Redesigning a minibinder against a MoaD/ThiS family protein, one design at a time

The target is a MoaD/ThiS family protein from Lutispora, and the binder is a 65-residue minibinder.

Target sequence: MVKVRFFGMIRMKIKESSLEIEADSVSELLKKLPMMFAEIAPADLKNCIIYVNGTDIVKLKLYGTALKEGDEVQVFSPVAGG

Starting binder sequence: SEEEEREEAFAVEFLAYLVLKEGMPVRTALSAWARRMLQQGVSPRRVRRAMRRIRRGLRRALAAQ

The predicted pose of the binder on its target:
């Protein structure tokens, strides 16, 4: 299980601050969110900022970044919906 | 505007989490945020204004610990 924390507009749409989710990569995690929450479309995740254990995935392997049990992922959408 | 204020409050919350829980240096968090705004096409004037407010909010959030 990976602990996922939501910030910004994504948190407002999901209406939860965190969840535990099974995922082996950031890519898998992002594919599961629209399947778990009707309010989340894939386009909503396109420009999210994603950190794994405090490190931005641009410094890792981007969406291919591997996840393991106990990892913490932060998903933030800085864009206000309007 | 209310929308800008909401976005800035979201940014403060996220940056405070990175600083407090992940140990990111404050200057690193602020500089990364400003760079991301510029990369997304936000004008430099709007970035400077937003960052002034975000820095103030982050300082207040950290002082409340």
């Amino acid at each position: 299980m990976v602990k996922v924390r939501f910030f910004g507009m994504i948190r407002m749409k999901i209406k939860e601050s965190s969840l535990e989710i099974e995922a082996d990569s950031v890519s898998e995690l992002l594919k599961k969110l629209p399947m778990m929450f009707a309010e989340i479309a894939p386009a909503d995740l396109k420009n999210c900022i994603i950190y794994v254990n405090g490190t931005d995935i641009v410094k890792l392997k981007l969406y291919g970044t591997a996840l393991k049990e106990g990892d913490e992922v932060q998903v933030f959408s800085p864009v206000a919906g309007g | 505007s209310e929308e800008e204020e909401r976005e800035e409050a979201f940014a403060v919350e996220f940056l405070a989490y990175l600083v407090l829980k992940e140990g990111m240096p404050v200057r690193t968090a602020l500089s990364a945020w400003a760079r991301r705004m510029l990369q997304q096409g936000v004008s430099p004037r709007r970035v400077r204004r937003a960052m002034r407010r975000i820095r103030r909010g982050l300082r207040r959030a950290l002082a409340a610990q």

Every structure and every outcome described here is computed; none has been measured in a laboratory.

The first design carries two mutations in helix 1, F10R and E13P, and is a poorer predicted binder than the template, which stays as it is. In the template, F10 rests against G8, M12 and F76 of the target, while E13 touches target F7 and forms a salt bridge with target R11. Neither new residue is placed reliably by the model. Arginine probably suits F10's largely nonpolar surroundings badly, but the pair doesn't show how much each mutation matters.

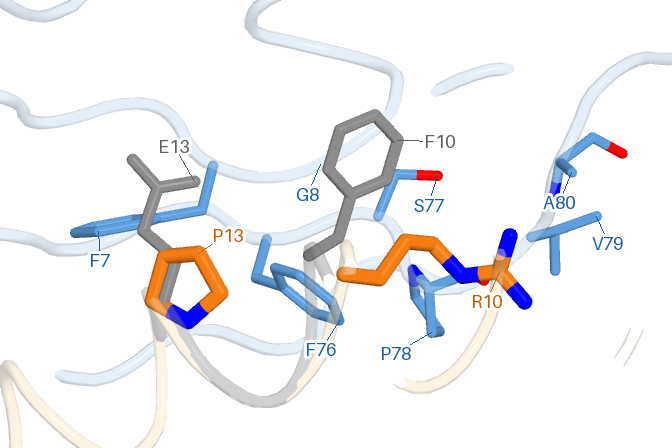
F10R and E13P laid onto the earlier design's pose, with the old side chains in gray, the new ones in orange and target residues, including F7, G8 and F76, in blue. Each close-up shows one of several predicted models, with close polar atoms joined by dashes; the discussion ignores those that don't recur across predictions.

The next design changes one residue in helix 1, F14Y, and is predicted to weaken binding. The template is kept. F14 sits among target residues F7, I49, Y51 and F76, a mostly nonpolar group. The position of Y14 is uncertain, so its contacts can't be read. Tyrosine adds a polar hydroxyl to the same ring, and a likely reading is that this pocket has no good place for it.

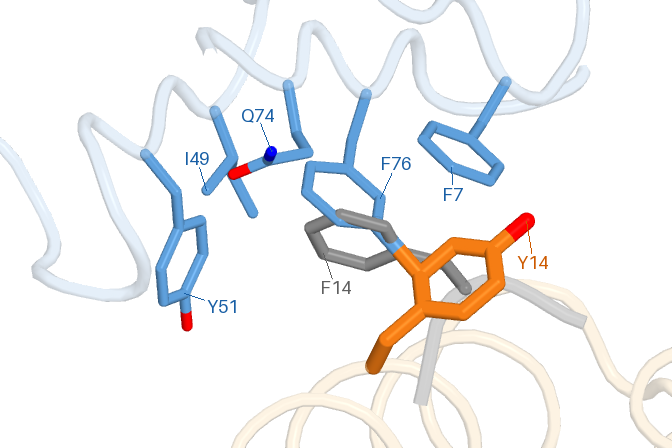
F14Y, with target residues F7, I49, Y51, Q74 and F76.

In helix 2, A32R leaves predicted binding about level, and the template doesn't change. A32 has no steady contact with the target; R32 comes near target K59, which carries the same positive charge. Small shifts appear elsewhere: binder residues E3, E7 and F10 all reach target V79, while W33 loses its contact with P78. The contacts offer no clear gain or loss to set against the result.

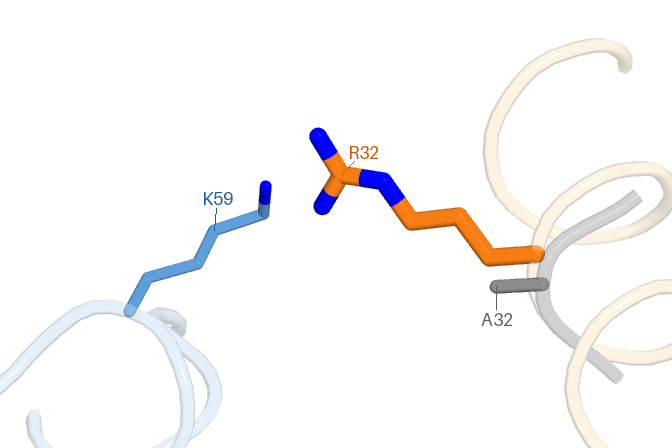
A32R, with target residue K59.

E7M, near the start of helix 1, also makes no real difference to predicted binding, so the template stands. The side chain of E7 hydrogen-bonds to the backbone of target A80 and lies against that residue. M7 gives this up and touches target P78 instead, while W33 loses its own contact with P78. Perhaps a hydrogen bond at this edge of the interface is worth little more than the nonpolar contact that replaces it.

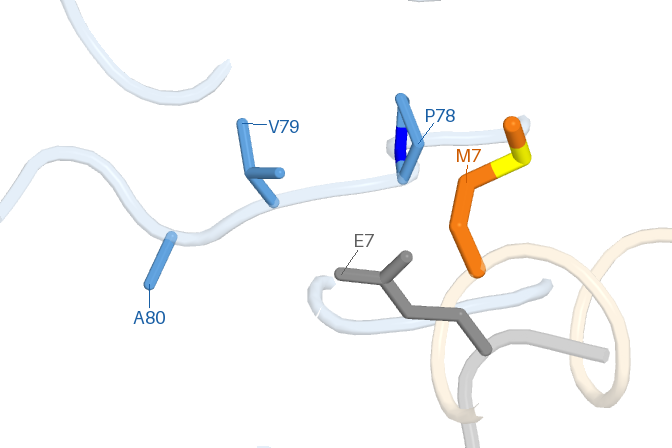
E7M, with target residues P78, V79 and A80.

Three mutations come together next: F10M and F14Y in helix 1, and M24G in the loop that follows it. The design is a poorer predicted binder, and the template is retained. F10 and F14 make the contacts already described, and M24 touches target Y51. None of the three replacements has a dependable position. F14Y alone was already predicted to weaken binding, so it may account for the result; the effects of F10M and M24G remain unknown.

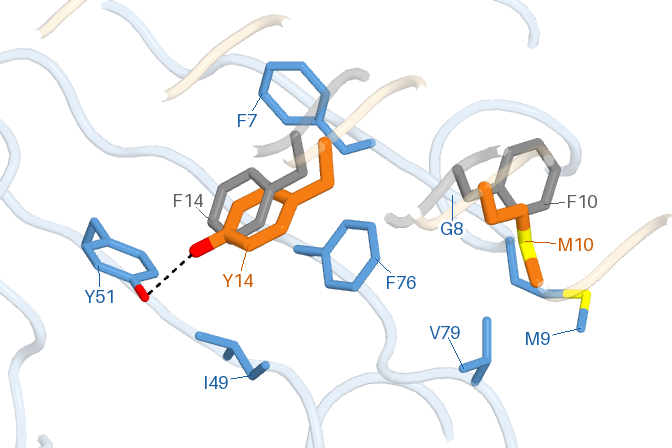
F10M and F14Y, with target residues including F7, G8, I49, Y51 and F76.

E7P returns to the start of helix 1 and is again predicted to bind about as well as the template, which is not replaced. The model can't settle where P7 lies, but proline has no side chain able to replace E7's hydrogen bond to the backbone of A80. Together with E7M, this suggests that the glutamate is not essential here.

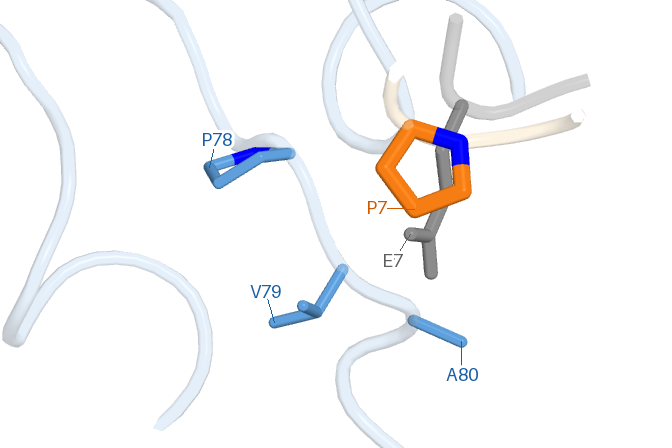
E7P, with target residues P78, V79 and A80.

R36Y, in helix 2, is predicted to weaken binding, and the template remains. R36 lies against target I49. The pose of Y36 is not trustworthy, so any new contact is unknown. Tyrosine swaps a flexible chain for a large, rigid ring, which may be harder to accommodate at this spot.

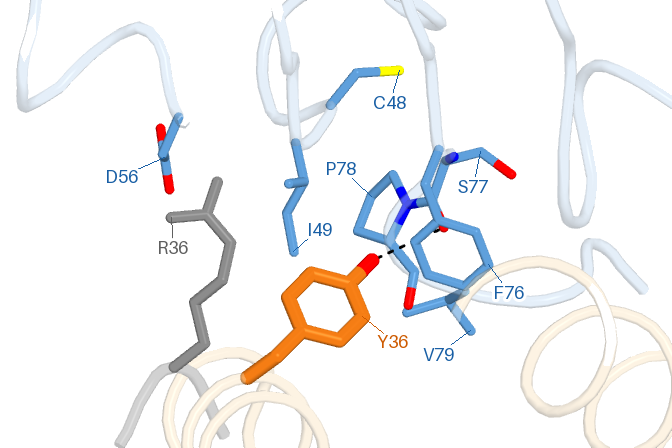
R36Y, with target residues including I49, D56, F76 and P78.

A different residue at the same position, R36H, is a better predicted binder and becomes the new template. H36 keeps the contact with target I49, although E22, over in helix 1, loses the hydrogen bond from its side chain to the backbone of G54. Histidine is more compact than either arginine or tyrosine, which may help it fit beside I49.

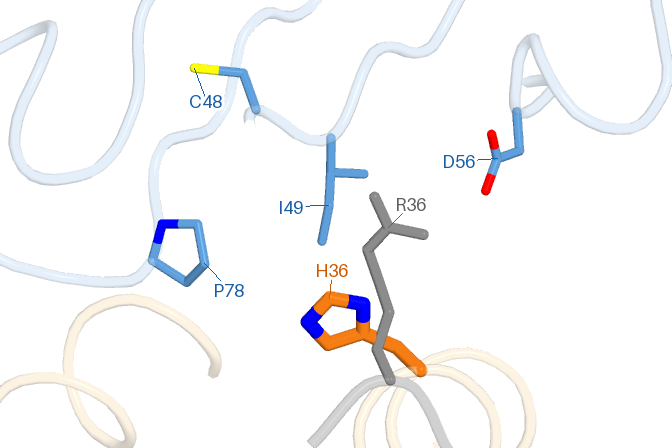
R36H, with target residues C48, I49, D56 and P78.

A11F and F14R, both in helix 1, are predicted to weaken binding greatly when combined. The template with H36 is kept. A11 lies at the margin of the interface, just within reach of target F76, whereas F14 holds its place among F7, I49, Y51 and F76. Neither new side chain is confidently placed. A positive charge in F14's nonpolar surroundings is a plausible cause, but the added bulk of F11 can't be ruled out.

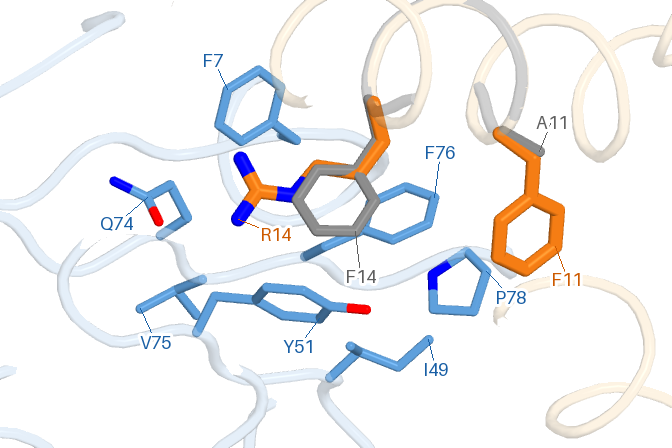
A11F and F14R laid onto the earlier design's pose, with target residues including F7, I49, Y51 and F76.

F10R is now tried by itself, and it is a poorer predicted binder than the template, which carries on. F10 touches target G8 and F76 in this version, and the model finds no reliable place for R10. The likely trouble is the charge, set where an uncharged ring had been.

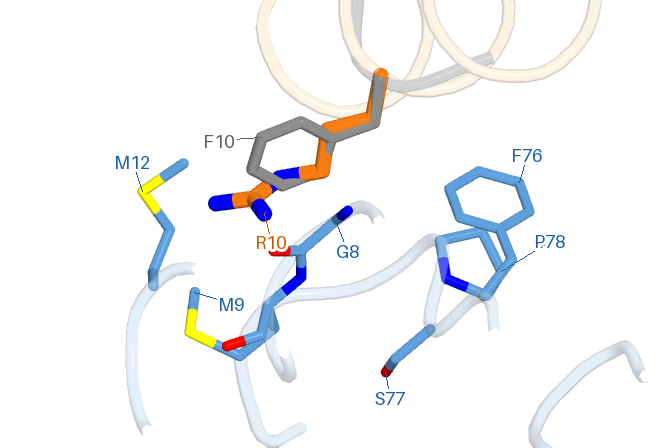
F10R laid onto the earlier design's pose, with target residues including G8, M12 and F76.

The next design pairs F10Q with E22W, both in helix 1, and is a far better predicted binder. It becomes the template. Q10 keeps the contacts with target G8 and F76. At position 22, glutamate sits against G54 and close to target E72, which has the same negative charge; W22 instead covers N53, G54 and E72 and hydrogen-bonds to E72. Y17 also gains a hydrogen bond to E72. Removing the like charges and adding a broad aromatic surface probably helps, though the pair alone can't divide the credit.

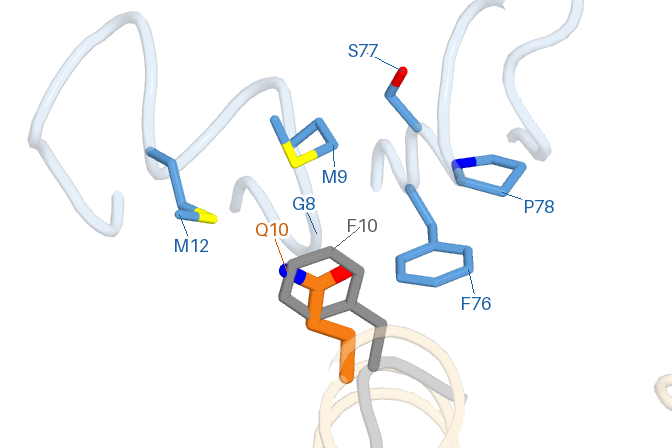
F10Q, with target residues including G8, M12 and F76.

W22R tests one half of that pair, and predicted binding weakens greatly. The template keeps its tryptophan. R22 still touches target N53 and G54, and it forms a salt bridge with E72. That attraction evidently doesn't make up for the loss of W22 in the prediction, perhaps because arginine lacks the tryptophan's broad aromatic surface.

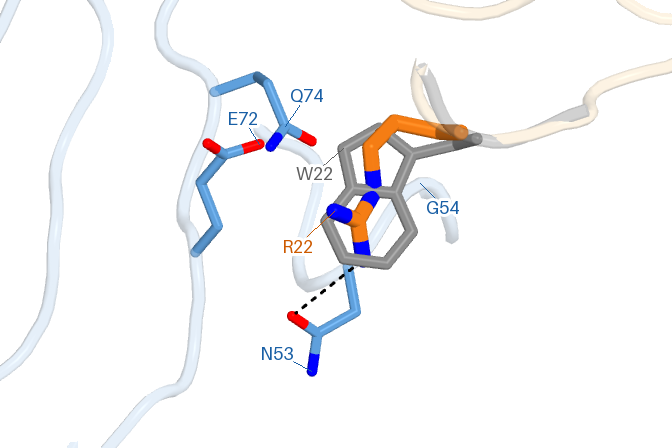
W22R, with target residues N53, G54, E72 and Q74.

E3Q joins W22R in the following design, which is also a far poorer predicted binder, so the template holds. The side chain of Q3 gains a hydrogen bond to the backbone of target A80, and R22 again pairs with E72. Meanwhile Y17 loses its packing on E72, and L18 its contact with Q74. W22R alone gave a similarly large drop, so there is no sign that Q3 rescues it.

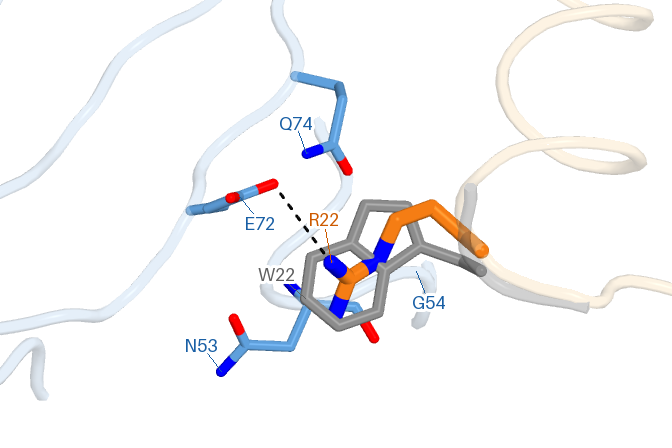
W22R, from the design that also carries E3Q, with target residues N53, G54, E72 and Q74.

F14M puts a flexible nonpolar chain in place of the ring in helix 1, and is predicted to weaken binding. The template is unchanged. M14 still touches target F7, Y51 and F76 but loses I49. Staying nonpolar is apparently not enough; the phenylalanine ring itself seems to fill this site better.

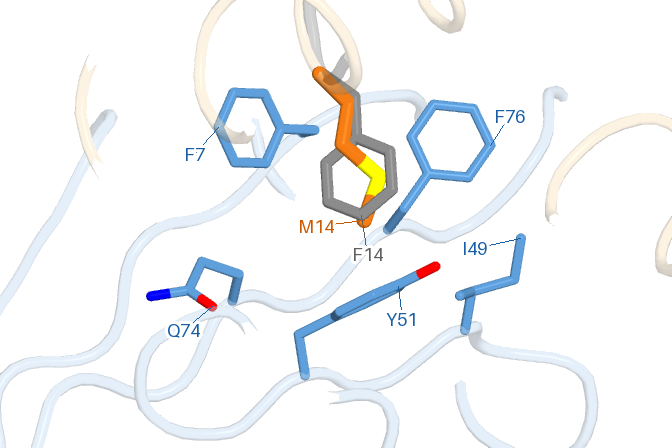
F14M, with target residues F7, I49, Y51, Q74 and F76.

V26A, at the start of helix 2, is a better predicted binder and takes over as the template. Neither V26 nor A26 steadily touches the target, so any benefit must be indirect. Elsewhere, A11 now meets target F76, H36 hydrogen-bonds to D56 and M37 reaches P78, while Q10 loses F76 and W33 loses both I49 and F76. These mixed changes don't explain the gain.

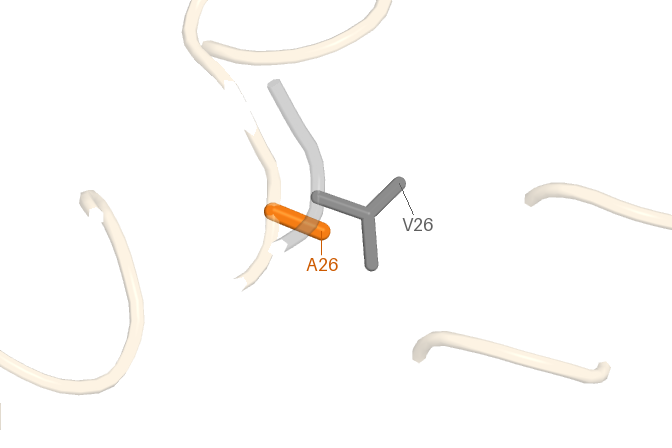
V26A, at a position where no target residue is close enough to be drawn.

E7R and F14V, both in helix 1, make a far poorer predicted binder together, and the template is retained. E7 now touches target V79, and F14 still occupies its pocket. The model is unsure of both replacements. Valine is much smaller than phenylalanine and may leave that pocket underfilled, but E7R was not tested separately.

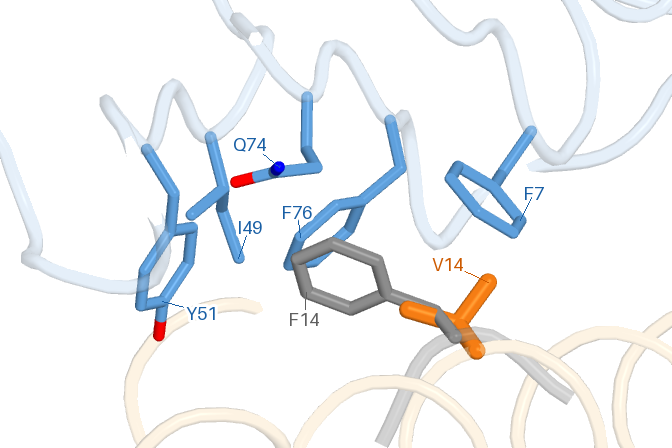
F14V, with target residues F7, I49, Y51, Q74 and F76.

Three mutations follow: M24V in the loop, A32R in helix 2 and L62V in helix 3. The design is a better predicted binder and becomes the template. V24 trades M24's contact with target Y51 for one with G54. R32 rests on I49 and D56 and forms a salt bridge with D56, an attraction between opposite charges that may contribute. Position 62 has no steady target contact before or after. The side chain of H36 now hydrogen-bonds to the backbone of N47 instead of to D56. The gain belongs to the set, since A32R alone made little difference in the starting design.

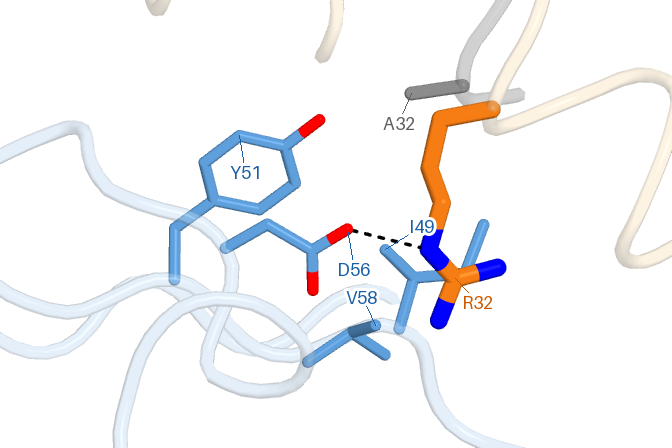
A32R, with target residues I49, Y51, D56 and V58.

Q10I, W22L and H36V together give a poorer predicted binder, and the template stays. I10 moves from target G8 to V79. L22 touches Y51 and G54 but loses N53, E72 and the hydrogen bond to E72. V36 gains P78 yet gives up the hydrogen bond to the backbone of N47. All three replacements are purely nonpolar, so lost hydrogen bonding is a possible cause, but no single mutation can be blamed.

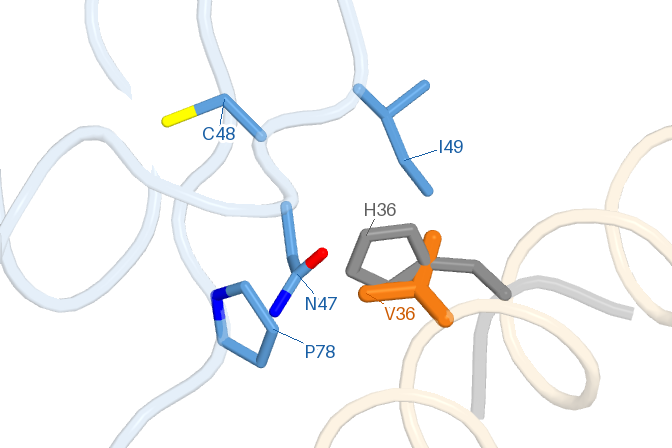
H36V, with target residues N47, C48, I49 and P78.

Q10M, W22Q and R32A are also predicted to weaken binding, and the template is kept. M10 still touches target G8. Q22 keeps a hydrogen bond to E72 and adds one to the backbone of G54, but loses contact with N53. A32 gives up the salt bridge with D56. The loss of tryptophan's surface and of that charge pair may both matter; the design can't separate them.

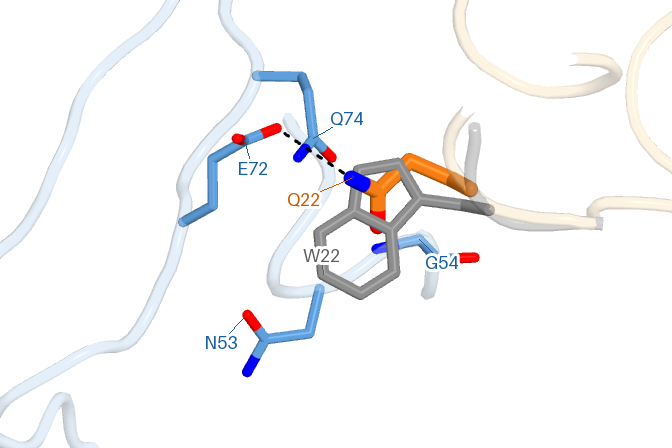
W22Q, with target residues N53, G54, E72 and Q74.

The best design overall is therefore the template that carries F10Q, E22W, M24V, V26A, A32R, R36H and L62V. It is a far better predicted binder than the starting design.

Final binder sequence: SEEEEREEAQAVEFLAYLVLKWGVPARTALSRWARHMLQQGVSPRRVRRAMRRIRRGLRRAVAAQ

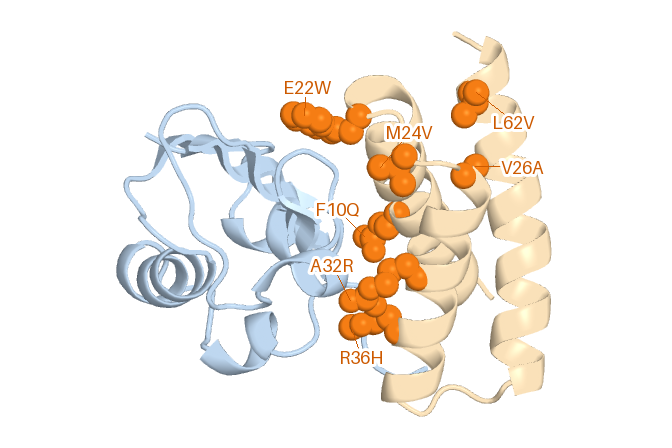
The whole final complex, with the target in pale blue, the binder in pale orange and the side chains that differ from the start as orange spheres.

For this target, the predictions favor a binder whose first helix carries most of the interface. Position 14 needs phenylalanine, set among target F7, I49, Y51 and F76: tyrosine and methionine each do worse alone, and arginine and valine do far worse in company. Position 22 favors tryptophan beside N53, G54 and E72. Arginine there is far poorer despite its salt bridge, so matching charge is no substitute for the ring. Leucine and glutamine also appear only in poorer designs, though never alone.

Position 10, near G8, should avoid arginine. Glutamine is present in the best design, but its own share of the gain is unknown. In helix 2, position 36 favors histidine beside N47 and I49 over arginine or tyrosine. Arginine at position 32 can pair with D56, yet its benefit is unproven and may depend on the rest of the design. Position 7 tolerates methionine or proline, so it is a poor place to seek large gains. Finally, V26A is a reminder that a residue with no target contact can still shift the prediction, for reasons the contacts don't reveal.